# A helical minibinder on the surface of chorismate mutase

The surface covered by this binder lay mainly on two helical stretches of a chorismate mutase from Alphaproteobacteria. Prolines and aliphatic side chains made up much of it, with charged residues alongside. The 72-residue minibinder met it with helix 1, helix 2 and the loop between them.

Target sequence: MSRLTHDEPGLHPVLPDDARSLDDIREGIDGIDRRMIELLALRLDYVQRAADFKPDLASVPAPERVRAMLDDRAEWAASLGLSSDFIAPLFAQVSEWFIRQQVAHWPDRNPVTRESKSGTTSASGVDN

Starting binder: GRELVNRLEDKAINSKEMADVFLAEAKKTGDRGAASLLSRLSTHFAAEHPKSLRHYRRELRAYEREMRRLGL

Computed backbone of the complex, before any changes:
Amino acid sequence: MSRLTHDEPGLHPVLPDDARSLDDIREGIDGIDRRMIELLALRLDYVQRAADFKPDLASVPAPERVRAMLDDRAEWAASLGLSSDFIAPLFAQVSEWFIRQQVAHWPDRNPVTRESKSGTTSASGVDN
Amino acid sequence: GRELVNRLEDKAINSKEMADVFLAEAKKTGDRGAASLLSRLSTHFAAEHPKSLRHYRRELRAYEREMRRLGL
Repeated sequence: MSRLTHDEPGLHPVLPDDARSLDDIREGIDGIDRRMIELLALRLDYVQRAADFKPDLASVPAPERVRAMLDDRAEWAASLGLSSDFIAPLFAQVSEWFIRQQVAHWPDRNPVTRESKSGTTSASGVDN
Repeated sequence: GRELVNRLEDKAINSKEMADVFLAEAKKTGDRGAASLLSRLSTHFAAEHPKSLRHYRRELRAYEREMRRLGL
């Protein structure tokens, strides 16, 4: 039985048509799911990087981009024999969670410059 | 220290702002799927705002206590 892991050299799941047991199929599904999670992690990096190209937080909502993306994902699903009724809501959920992450981490990537409370503003104003 | 307090303040301000911004964008779009997604984002940040505000206030008070301890 193959032990499918993401990017592990020398590990190859059996293809569905070559499976000889339910364990073979489960191993293949586990491998696919791991790769999907790895790709979602990379997608998060792109989404966080996108914040670097936006002028402010108010530009994070992109309704036309959301519409275009959901339409494209439904089309991709259809071309691959997957139900658009399943895939479109799936990608709505994916997009929603990733947009939440972009907003939540915005201060970490785009800190607002503030004058610190420091000792220089008064005899007390220490550490600010 | 102060840097943490500033980040938490930003997060609290951002959660309130984005609740309003997402709602406004949801009302403007004609696409039902996009409107639904933006509405859910608005609801999420409206719920996060009071939590973010409490976290900020807690850390601000801790910072202020430390400043007093250091002999303001």

All structures and binding outcomes described here were computed, and none was measured. Each variant was made from the template, meaning the best design up to that point, and was compared with it.

## The face toward the target's prolines

The first variant combined F22->Y in helix 1 with L38->Y in helix 2, and was predicted to stabilize the complex. Y22 still lay against target P61 and I99, though it lost the phenylalanine's contact with V103. Y38 kept target P63 and also reached V66. Elsewhere, binder A34 and L37 lost contacts, and binder D31 left target R67 to sit near the like-charged D71. Aromatic rings pack well against proline, which may explain the gain, but neither swap was tested alone. Both entered the template.

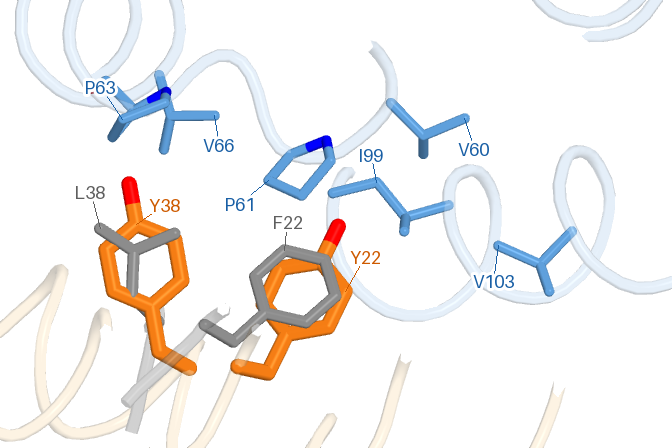
F22->Y and L38->Y, with old side chains in gray, new ones in orange and target residues, including P61, P63, V66 and I99, in blue. Here and below, any dashes link polar atoms that lie close in one sampled model; the text counts only contacts that most of the models share.

R7->Y and Y22->L, both in helix 1, were predicted to be tolerated, with no clear change. The salt bridge from binder R7 to target D108 disappeared, and L22 only grazed target P61 and V103. The binder shifted, bringing its M18 against target A104 and P107, so new packing may have offset the losses. The template stayed as it was.

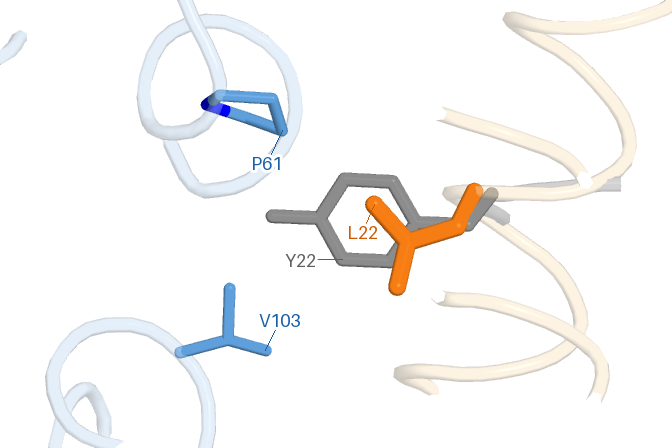
Y22->L beside target P61 and V103, with the old binder laid onto the new pose.

Two other helix 1 swaps, M18->A and V21->M, were expected to enhance affinity. M18 had rested on target L57 and V103, which alanine scarcely reached, while position 21 moved from target P61 to L57 and A58. The binder settled into a new pose, in which its N14 hydrogen-bonded to the backbone of target V103 and lay against P107. Less bulk at position 18 plausibly allowed this seating, though the two swaps were not separated. Both were carried forward.

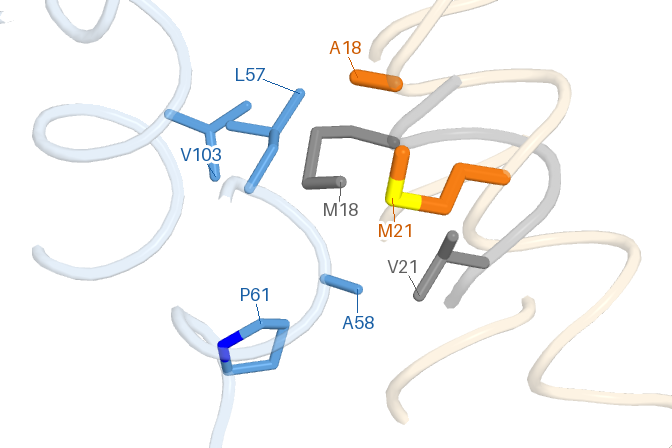
M18->A and V21->M with target L57, A58, P61 and V103.

With Y38->T and L53->M in helix 2, the binder was much less likely to bind, by the model. Y38 had covered target P61 and P63, whereas binder L53 had made no lasting contact. The variant could not be placed reliably on the target. A short, branched threonine probably could not replace the ring over the prolines, although an effect of M53 on the fold was not excluded. Neither swap was kept.

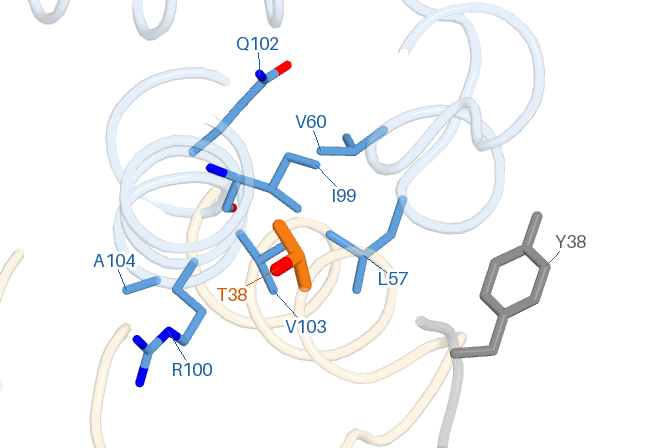
Y38->T, with the variant laid onto the template's pose and target residues including L57, V60, I99 and V103.

## Polar positions along the helices

E17->Q in helix 1 and H49->Y in helix 2 were expected to leave affinity about the same. Position 17 gave up its charge and traded target L57 for T121, while position 49 had no steady partner as either residue. The glutamate's charge therefore seemed dispensable. The template was retained.

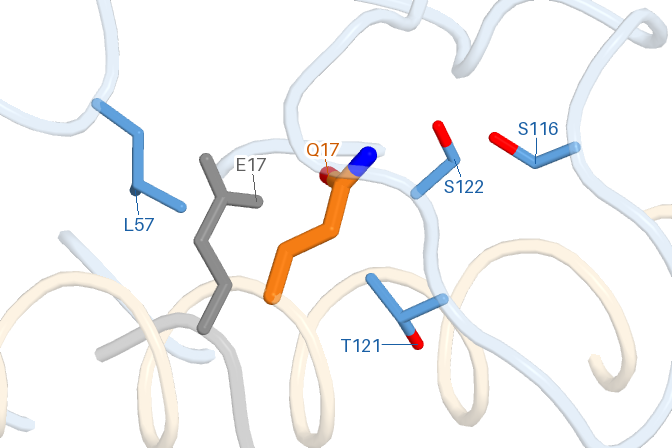
E17->Q with target L57, S116, T121 and S122.

The helix 1 pair N6->F and N14->A was predicted to destabilize the complex. F6 lost the packing and backbone hydrogen bond that N6 had made with target R114. A14 still touched target P107, but a methyl group could not supply the amide's hydrogen bond to the backbone of V103. This variant alone could not show which loss mattered, and it was set aside.

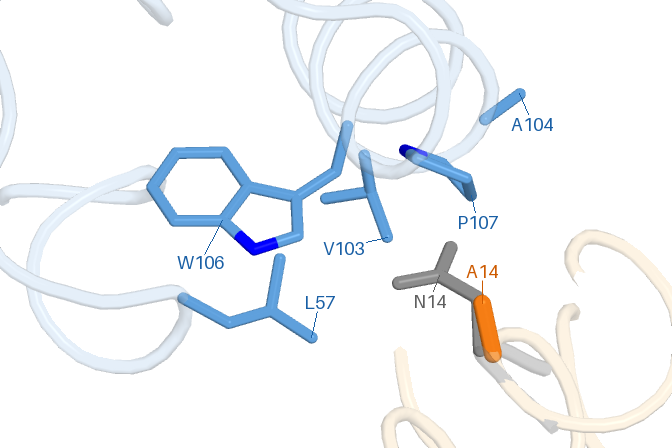
N14->A near target V103, A104, W106 and P107.

E9->D together with A18->Q, again in helix 1, was expected to reduce affinity sharply. In the template, E9 formed a salt bridge with target R114, and A18 sat at the edge of contact with target L57 and V103. No dependable pose emerged for the variant. Aspartate may have been too short for the bridge, or glutamine too large for the space around position 18. Both were dropped.

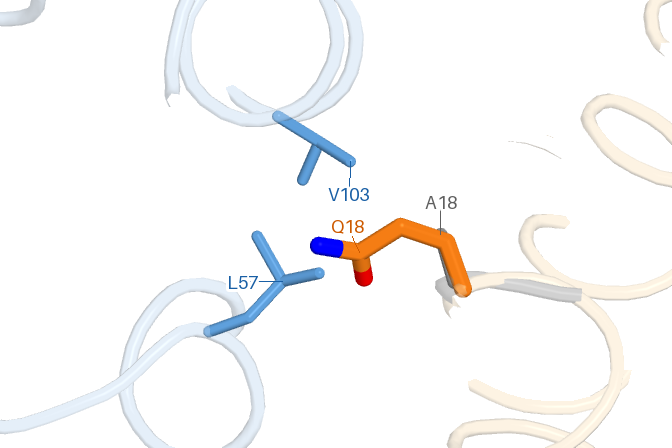
A18->Q beside target L57 and V103, with the variant laid onto the template's pose.

## The nonpolar face of helix 2

Swapping A34->L and F45->S was predicted to be severely damaging. Position 34 moved from target P63 to V66. F45 had spread over target R100, V103 and A104, and the small, polar serine held none of them. Uncovering that patch was the likelier cause, though the larger leucine may have contributed. The template kept A34 and F45.

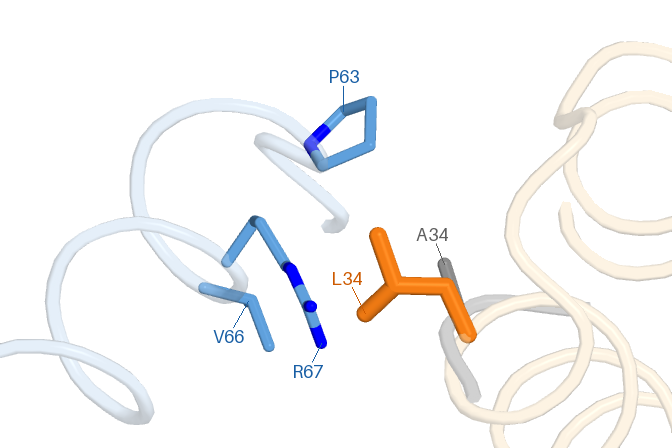
A34->L near target P63, V66 and R67, with the old binder laid onto the new pose.

A variant carrying L41->F and F45->Y was expected to hurt greatly. F41 kept the leucine's target partners, P61 and I99, and added E96, R100 and V103. Y45 lost target A104 but stayed on R100 and V103, with a hydrogen bond to the backbone of R100. Helix 1 gained contacts too, while binder R40 stopped packing against target E96. These mostly richer contacts did not explain the result; crowding or the cost of burying a hydroxyl were possibilities. The variant was not adopted.

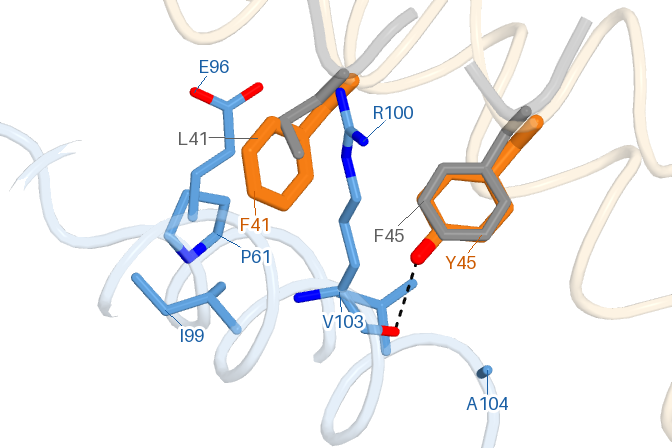
L41->F and F45->Y among target P61, E96, I99, R100, V103 and A104.

## The flanks and the connecting loop

N6->K and M21->V in helix 1 made the binder more likely to bind, by the model. K6 gave up the asparagine's hold on target R114 and found no stable replacement. Valine, the starting residue at position 21, kept target A58 but not L57, and binder E25 now also met A58. The contacts offered no clear reason for the gain. They did suggest that N6 was expendable, pointing to N14->A as the costlier half of that earlier pair. Both swaps joined the template.

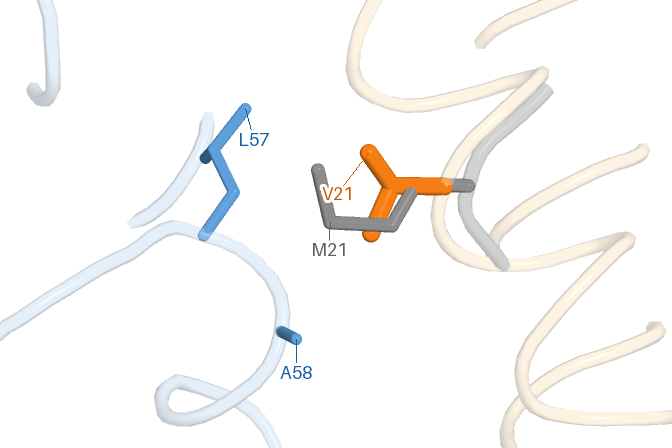
M21->V beside target L57 and A58.

D31->G in the loop, paired with H44->N in helix 2, was predicted to destabilize the complex strongly. In the template, D31 formed a salt bridge with target R67 and H44 leaned on target R100. The variant had no well-defined placement. Glycine removed the charge and may have loosened the loop, while asparagine offered less surface than the histidine ring. Their effects could not be separated, and neither was kept.

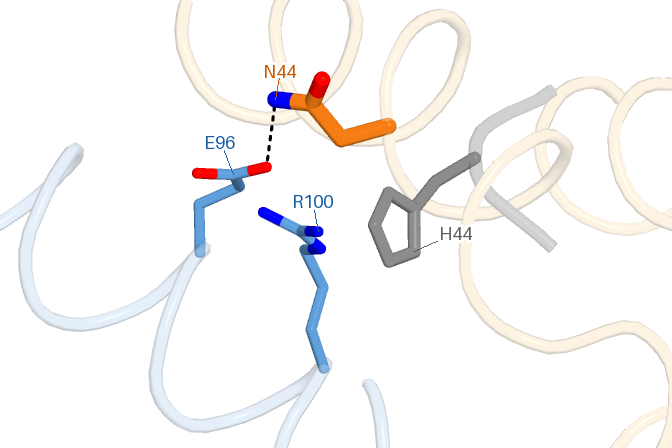
H44->N with target E96 and R100.

For N14->F with E17->L, both in helix 1, affinity was expected to fall steeply. F14 spread across target L57, V103, W106 and P107 but could not form the asparagine's hydrogen bond to the V103 backbone. L17 lost the glutamate's contact with target L57. Since both a smaller and a larger nonpolar residue at position 14 had now accompanied a loss, the hydrogen bond appeared to matter more than added packing. The template was unchanged.

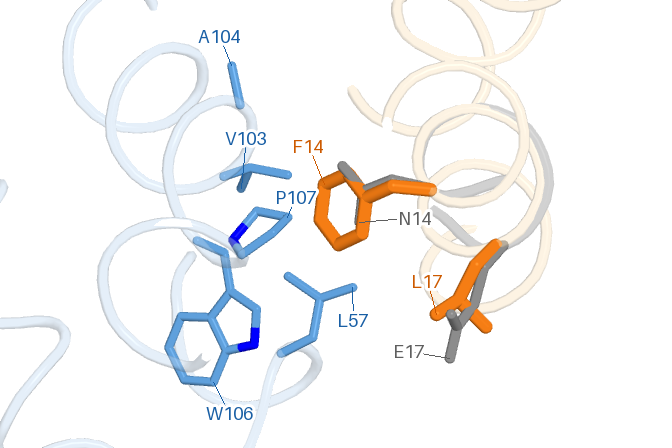
N14->F and E17->L near target L57, V103, W106 and P107, with the old binder laid onto the new pose.

K11->R in helix 1 and L37->R in helix 2 were predicted to be highly damaging. K11 had only brushed target A104 and D108, and R11 found no lasting partner. L37 had rested against target P63 and E96, whereas R37 merely skimmed P63 and V66 as the binder shifted. No salt bridge to E96 formed, so the arginine may have cost nonpolar packing with little in return. Both swaps were discarded.

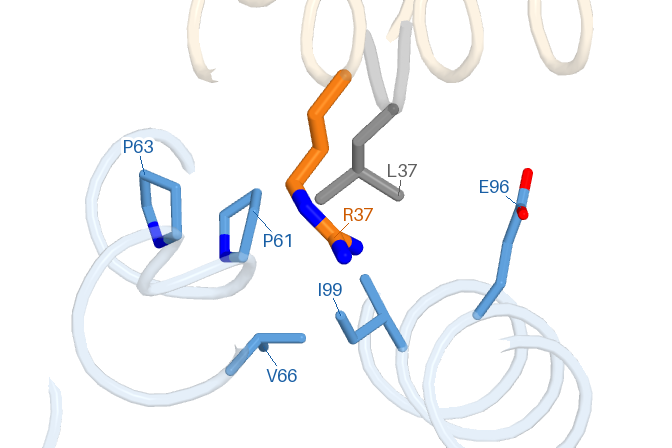
L37->R among target P61, P63, V66, E96 and I99.

## The patch around target L57, P61 and V103

Combining Y22->M in helix 1 with F45->K in helix 2 left the binder far less likely to bind, by the model. Y22 had covered target L57, P61 and V103 and hydrogen-bonded to the L57 backbone, while F45 had lain on target R100 and V103. With flexible chains in place of both rings, the binder's position became uncertain. Leucine had been tolerated at position 22 in an earlier template, so a charged lysine beside target R100 was the stronger suspect. The template kept both rings.

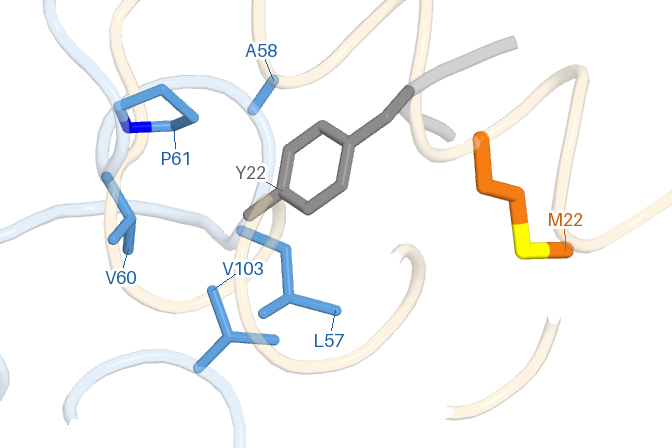
Y22->M near target L57, A58, V60, P61 and V103, with the variant laid onto the template's pose.

D10->V in helix 1 and Y38->I in helix 2 were expected to hurt badly. D10 had made only glancing contact with target P107, while Y38 had lain over target P61 and P63. The variant gave no reliable pose. Like threonine before it, isoleucine branched close to the backbone and lacked a flat face, suggesting that nonpolar character alone was not enough over the prolines. Neither swap went forward.

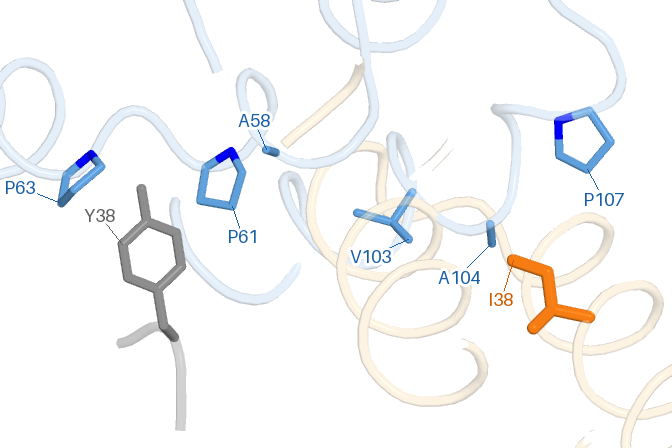
Y38->I, with the variant laid onto the template's pose and target residues including A58, P61, P63 and V103.

A18->Q, this time paired with E25->V in helix 1, was predicted to destabilize the complex greatly. Q18 pressed against target V103 and hydrogen-bonded to its backbone, but the binder moved, its N14 lost the bond to that same residue, and its E17 left target L57. V25 hardly reached target A58, where the glutamate had rested. Glutamine appeared to displace an existing interaction, in keeping with the other signs that position 18 had little room. The variant was set aside.

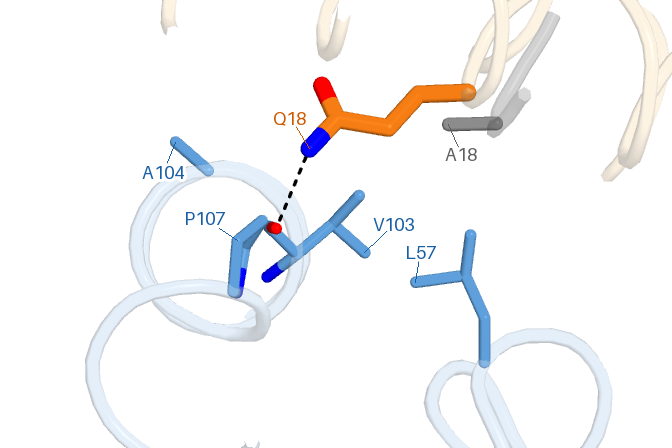
A18->Q with target L57, V103, A104 and P107.

## The interface as a whole

The best design overall was the template carrying N6->K, M18->A, F22->Y and L38->Y, with valine back at position 21. By the model, it was far more likely to bind than the starting binder, and its interface was predicted with confidence.

Final binder: GRELVKRLEDKAINSKEAADVYLAEAKKTGDRGAASLYSRLSTHFAAEHPKSLRHYRRELRAYEREMRRLGL

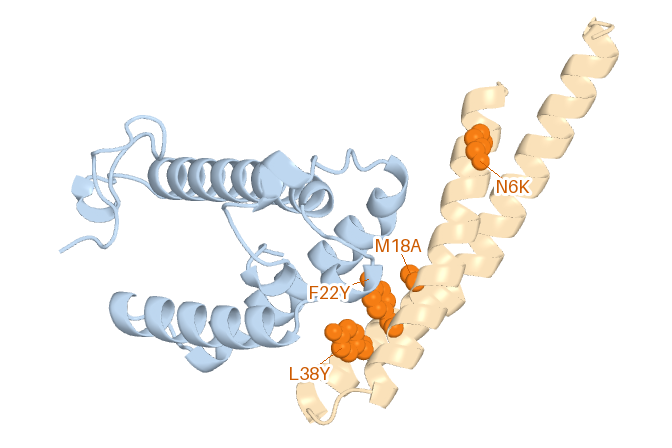
The whole final complex, with the target in pale blue, the binder in pale orange and the side chains that differ from the start as orange spheres.

Because every variant carried two swaps, the preferences of single positions remained inferences. The predictions favored a core of aromatic binder residues: Y38 over target P61 and P63, F45 against target R100 and V103 and, less strictly, Y22 across target L57, P61 and V103. Leucines at binder positions 37 and 41 filled in beside them. In helix 1, the favored arrangement was a small alanine at position 18 with an asparagine at 14 to hydrogen-bond to the backbone of target V103. At the rim, the best design paired binder D31 with target R67, binder R40 with target E96 and binder H44 with target R100, while the contacts of binder N6 and R7 and the charge of E17 seemed expendable.

The predictions disfavored variants with threonine or isoleucine at binder position 38, serine, lysine or even tyrosine at 45, glutamine at 18, a nonpolar residue at 14 or arginine at 37, as well as the joint loss of D31 and H44. Extra contacts from a larger side chain were no guarantee of a predicted gain; the model favored rings over the nonpolar patch, with enough room left for the backbone hydrogen bond.